Scientist: The target is an OmpR/PhoB-type domain-containing protein from an unclassified Pseudomonas: MSTTLPVVVDDDHIKPECPDAPADVQRFAGFTLEHATRQLTRPDGVSLTLPRSDYQVLCELLAASNRVLSRDRLTRSAFGREHLPDDRSVDMCISRLRQQLRRAPGADVQILTLRNEGYLLSIARAEVG

The starting minibinder is: MSIEEYERLLDKIIENDEPADKLYSAMMRMWEDIGQKNVDAFDRTYFRYHHAYYALRRKKLQQ

Colleague: Every structure and binding outcome here is a prediction from modeled complexes, with nothing measured.

Scientist: What happens with Y24D/W31Q/F42W? The binder's Y24 lies against target R88, S89 and M92 and hydrogen-bonds to S89, while its W31 and F42 rest on target P51 and R96.

Colleague: That mutant is predicted to be severely damaging, and the model cannot place it reliably. Removing two aromatic rings and enlarging another probably spoils the fit, though no single swap can be blamed.

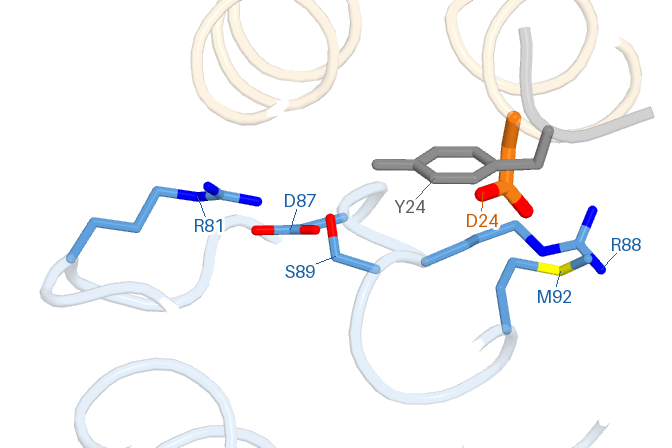
Y24D overlaid on the parent's pose near target R88, S89 and M92, with the old side chain gray, the new one orange and target residues blue. Each close-up shows one of several predicted models, with close polar atoms joined by dashes; a bond that most other predictions lack is treated as absent in the text.

Scientist: And Y24F/E32P/Y46P? Binder E32 only grazes target Q99, while Y46 contacts target F79 and R96 and bonds to the backbone of S89.

Colleague: It is far less likely to bind, by the model, with no dependable arrangement. Prolines in the second and third helices are plausible culprits, since proline cannot donate a helical backbone hydrogen bond.

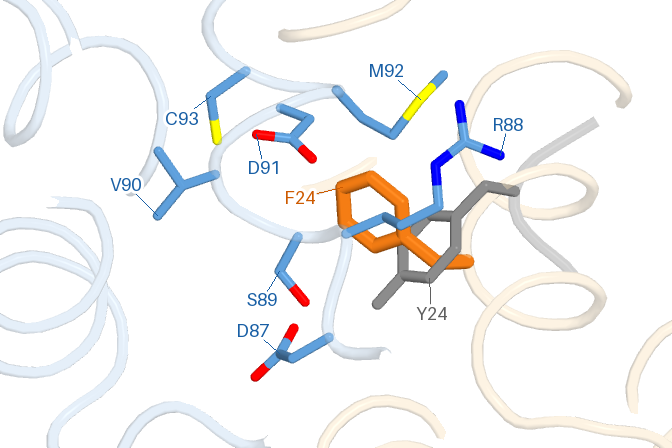
Y24F superimposed on the parent's pose near target R88, S89 and M92.

Scientist: What about H50Q? This third-helix histidine touches target F79 and S89 and hydrogen-bonds to R81.

Colleague: It is predicted to be tolerated, without a gain, so the parent stays. Glutamine keeps the contact with F79 and bonds to both R81 and S89. Its amide seems able to take over histidine's polar role.

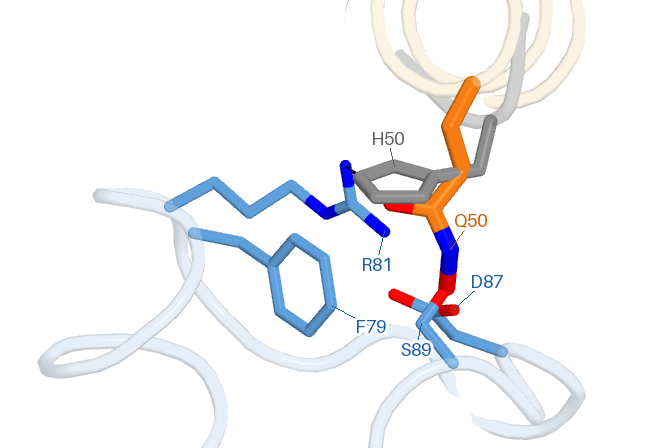
H50Q with target F79, R81 and S89.

Scientist: Suppose it comes as M28D/H50Q/H51P. Binder M28 leans on target R96, and H51 both packs against and bonds to target R81.

Colleague: That is expected to reduce affinity, and the pose is uncertain. Since H50Q alone is tolerated, suspicion falls on the helix-breaking proline, or on a short, charged aspartate replacing a greasy methionine.

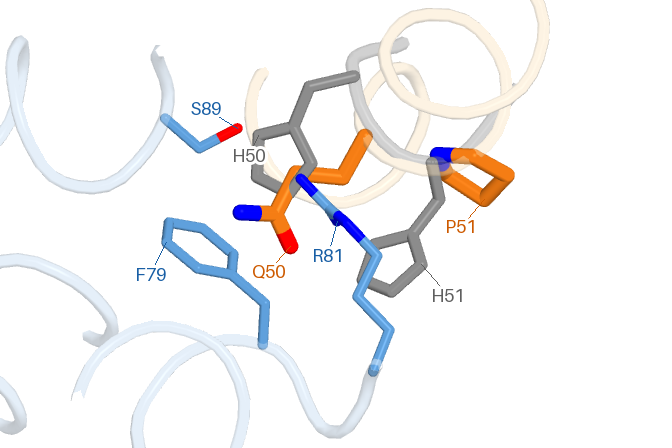
H50Q and H51P laid over the parent's pose beside target F79, R81 and S89.

Scientist: Binder D21, in the second helix, forms a salt bridge with target R88. How does D21R fare?

Colleague: It is predicted to destabilize the complex greatly, and no trustworthy pose emerges. The likely cause is repulsion between two arginines.

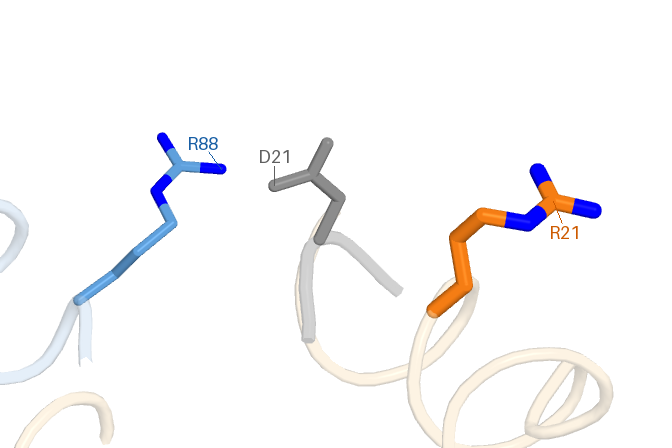
D21R overlaid on the parent's pose next to target R88.

Scientist: And D21Y at that same salt bridge?

Colleague: Predicted affinity is about unchanged, and the parent stays. Tyrosine makes no lasting target contact, so the bridge looks dispensable. That suggests arginine's trouble is its positive charge.

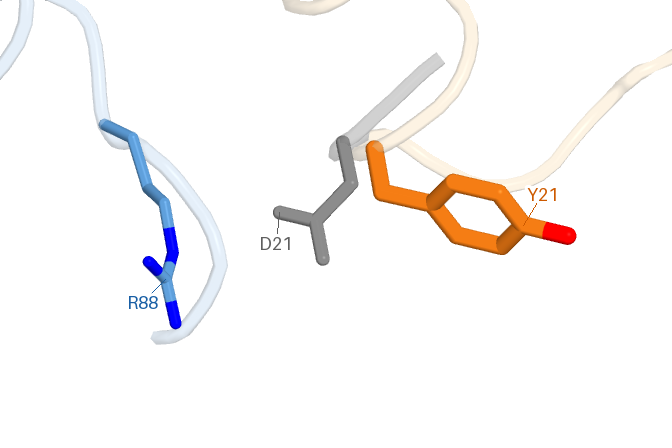
D21Y beside target R88.

Scientist: What does Y24F do alone, given the tyrosine's hydrogen bond to target S89?

Colleague: It is predicted to be tolerated, though it does not displace the parent. The bond goes, but the ring still lies against target R88, S89 and M92. The ring apparently matters more than the hydroxyl, which also points to the prolines in the earlier mutant containing Y24F.

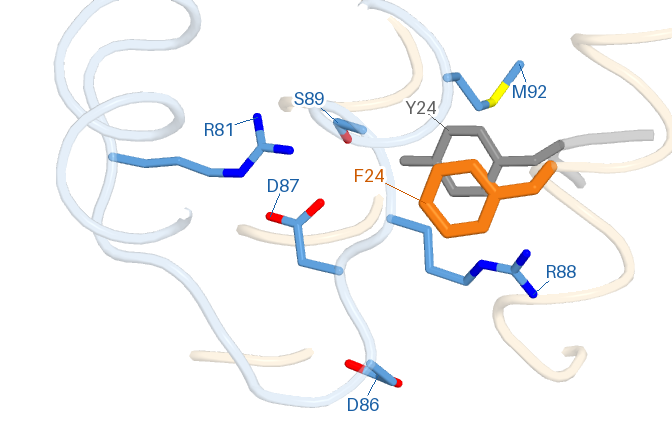
Y24F among target R88, S89 and M92.

Scientist: How about D21A/Q36R/R57N? Besides D21's bridge, binder Q36 brushes target L48 and Q100, and R57 lies against target D86 in a salt bridge.

Colleague: This mutant is less likely to bind, by the model, and its placement is unresolved. Because D21Y loses its bridge harmlessly, R57N or Q36R is the likelier cause, but the swaps are not separated.

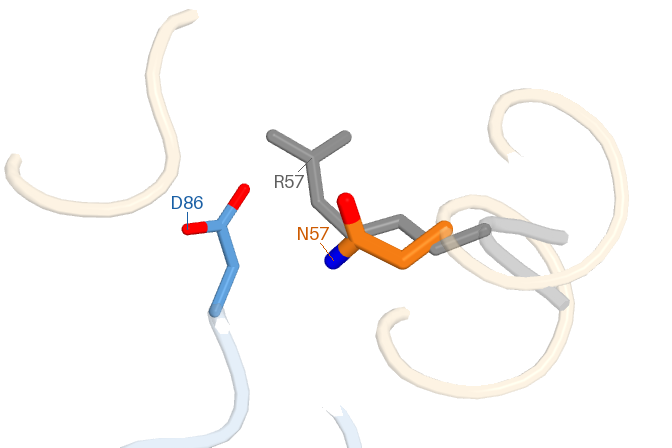
R57N near target D86.

Scientist: Binder Y53, in the third helix, has no persistent target contact. What comes of Y53L?

Colleague: It is predicted to be advantageous and becomes the parent. Leucine makes no steady contact either, and binder Y54 stops touching target D87, so the contacts don't explain the gain. Leucine's preference for helices might contribute.

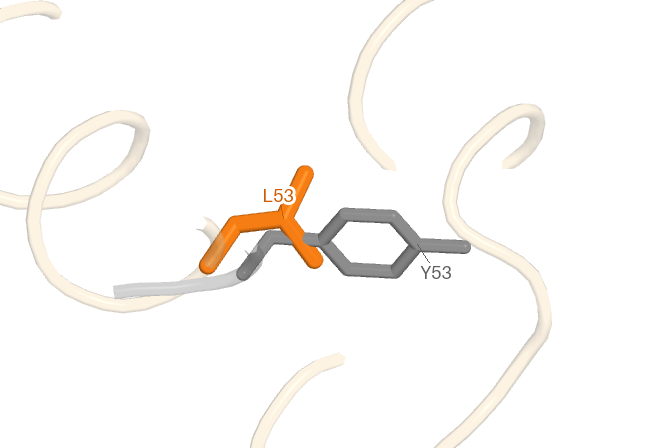
Y53L, with no target residue close enough to draw.

Scientist: And H50Q on this parent, where the histidine touches target F79 and bonds to R81?

Colleague: Now it is expected to enhance affinity substantially, and it is carried forward. Glutamine keeps those contacts and adds a hydrogen bond to target S89, while binder Y46 gains packing against target R96. That may help, but the S89 bond also appears when H50Q is neutral. The benefit seems to depend on having leucine at binder position 53.

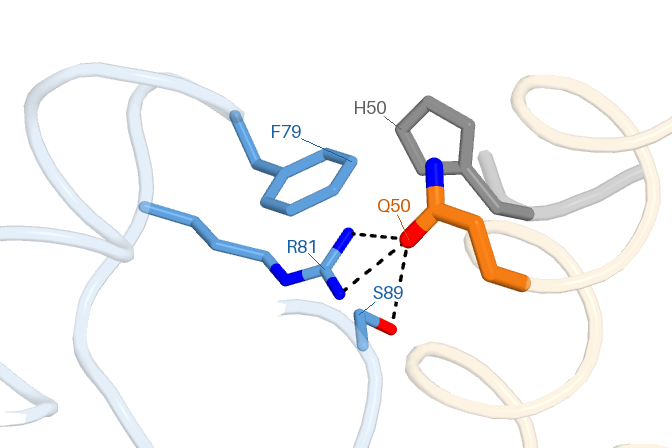
H50Q in the Y53L background, with target F79, R81 and S89.

Scientist: What about R57Y, where the arginine packs and pairs with target D86?

Colleague: The complex is predicted to be strongly destabilized. Tyrosine still touches D86 but cannot form the salt bridge, and binder W31 loses contact with target L48. This acidic loop appears to want a positive charge, which fits the mutant containing R57N too.

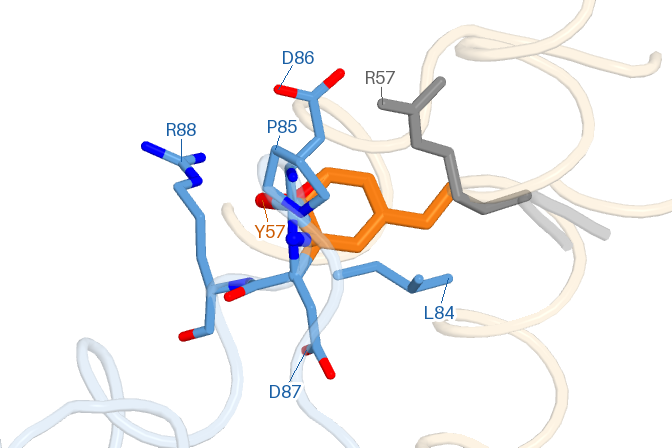
R57Y beside target L84, P85, D86 and D87.

Scientist: Binder M28 now sits against target M92 and R96. What does M28Y do?

Colleague: It is about as likely to bind as the parent, by the model, and is not kept. The ring holds those contacts and reaches target S95. This helical surface seems to accept either bulky side chain, without rewarding the extra reach.

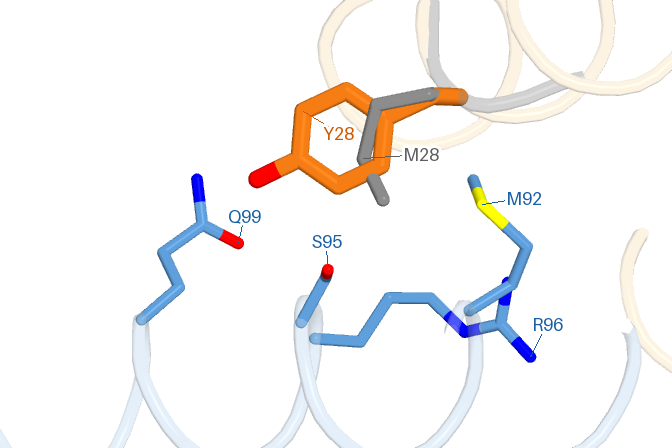
M28Y with target M92, S95 and R96.

Scientist: And A26L/D40E/Y46E? Binder A26 has no regular target contact, and D40 now just skims target R38. Y46 rests on target F79, M92 and R96 and bonds to the S89 backbone.

Colleague: Together they are predicted to stabilize the complex, giving a new parent. E46 keeps touching F79, hydrogen-bonds to target S53 and forms a salt bridge with R96, while L26 and E40 make no steady contact. Elsewhere, binder D43 pairs with target R38 and R57 bonds to the target's D86 backbone, though Q50 loses its bond to target R81 and V39 leaves target P51. Placing an acid by R96 is an attractive explanation, but the credit belongs to the set.

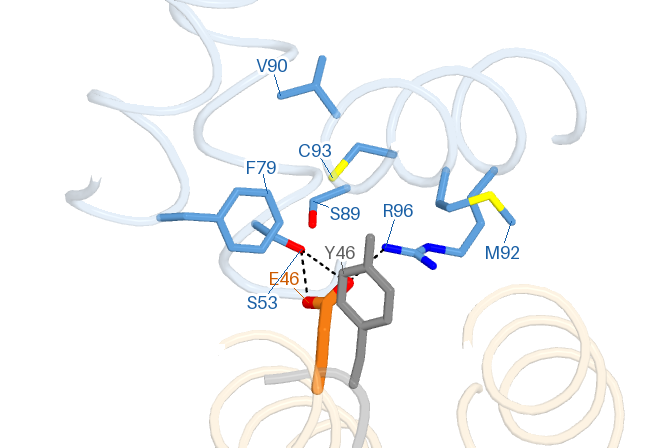
Y46E among target S53, F79, M92 and R96.

Scientist: What about Y49F? That third-helix tyrosine has no stable contact with the target.

Colleague: It is predicted to be highly damaging. Phenylalanine stays off the target too, but binder E46 loses its packing on target F79 and Y54 on target E82, although Q50 regains its bond to R81. The hydroxyl may support the binder's own geometry, but the contacts leave the size of the loss unexplained.

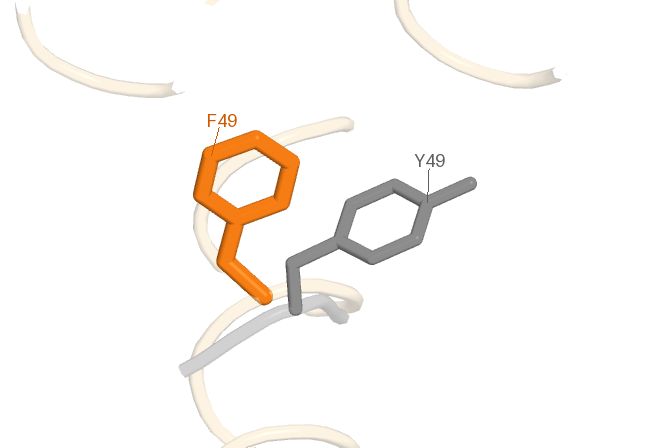
Y49F, with no target residue within drawing range.

Scientist: And Y6F, in the first helix, also without a steady target contact?

Colleague: That is expected to reduce affinity. F6 remains off the target, yet the second helix changes its contacts. Binder M28 leaves target M92 and R96, and W31 leaves target L48. Meanwhile binder Y24, M27 and W31 pick up the target's D86 backbone, M92 and Q99, respectively. Perhaps the hydroxyl helps hold the helices in position.

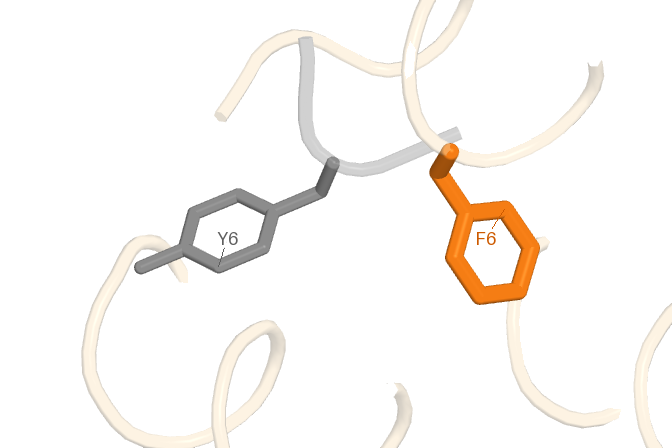
Y6F, with no target residue near enough to show.

Scientist: Binder K12 is in that helix too, with no lasting target contact. How does K12E do?

Colleague: It is predicted to be tolerated, with no advantage, so the parent stays. Glutamate does not engage the target either, which probably explains why reversing the charge matters little.

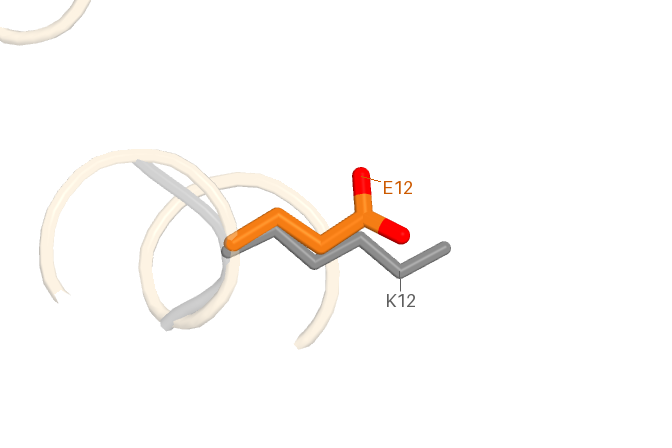
K12E, with no target residue close enough to appear.

Scientist: Which design is best overall?

Colleague: The one carrying A26L/D40E/Y46E/H50Q/Y53L. It is far more likely to bind than the starting design, by the model, and its interface is predicted with confidence: MSIEEYERLLDKIIENDEPADKLYSLMMRMWEDIGQKNVEAFDRTEFRYQHALYALRRKKLQQ

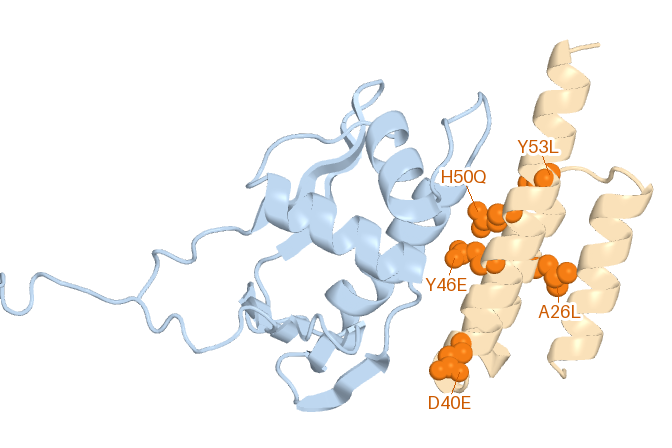
The whole final complex, with the target pale blue, the binder pale orange and side chains that differ from the start as orange spheres.

Scientist: So what does this target want from a binder?

Colleague: The predictions favor bulky packing groups alongside well-placed charges on the second and third helices. For packing, that means an aromatic ring at binder position 24 against target R88 and M92, and methionine or tyrosine at 28 against M92 and R96. Binder W31 and F42 cover target P51 and R96, and Y54 lies along target R81, E82 and L84, though none of these is tested alone.

For polar contacts, the predictions favor arginine at binder position 57, facing target D86 and D87, and glutamine at 50, bonding to target S89, when accompanied by leucine at 53. The best design also sets binder D43 by target R38, R58 by target E82, and E46 by target S53 and R96, with E46 supported only as part of a combined swap.

They disfavor a positive charge at binder position 21, loss of the charge at 57, and probably prolines within the helices or stripping several interface rings at once. They also favor keeping the hydroxyls of binder Y6 and Y49, even though neither residue steadily touches the target.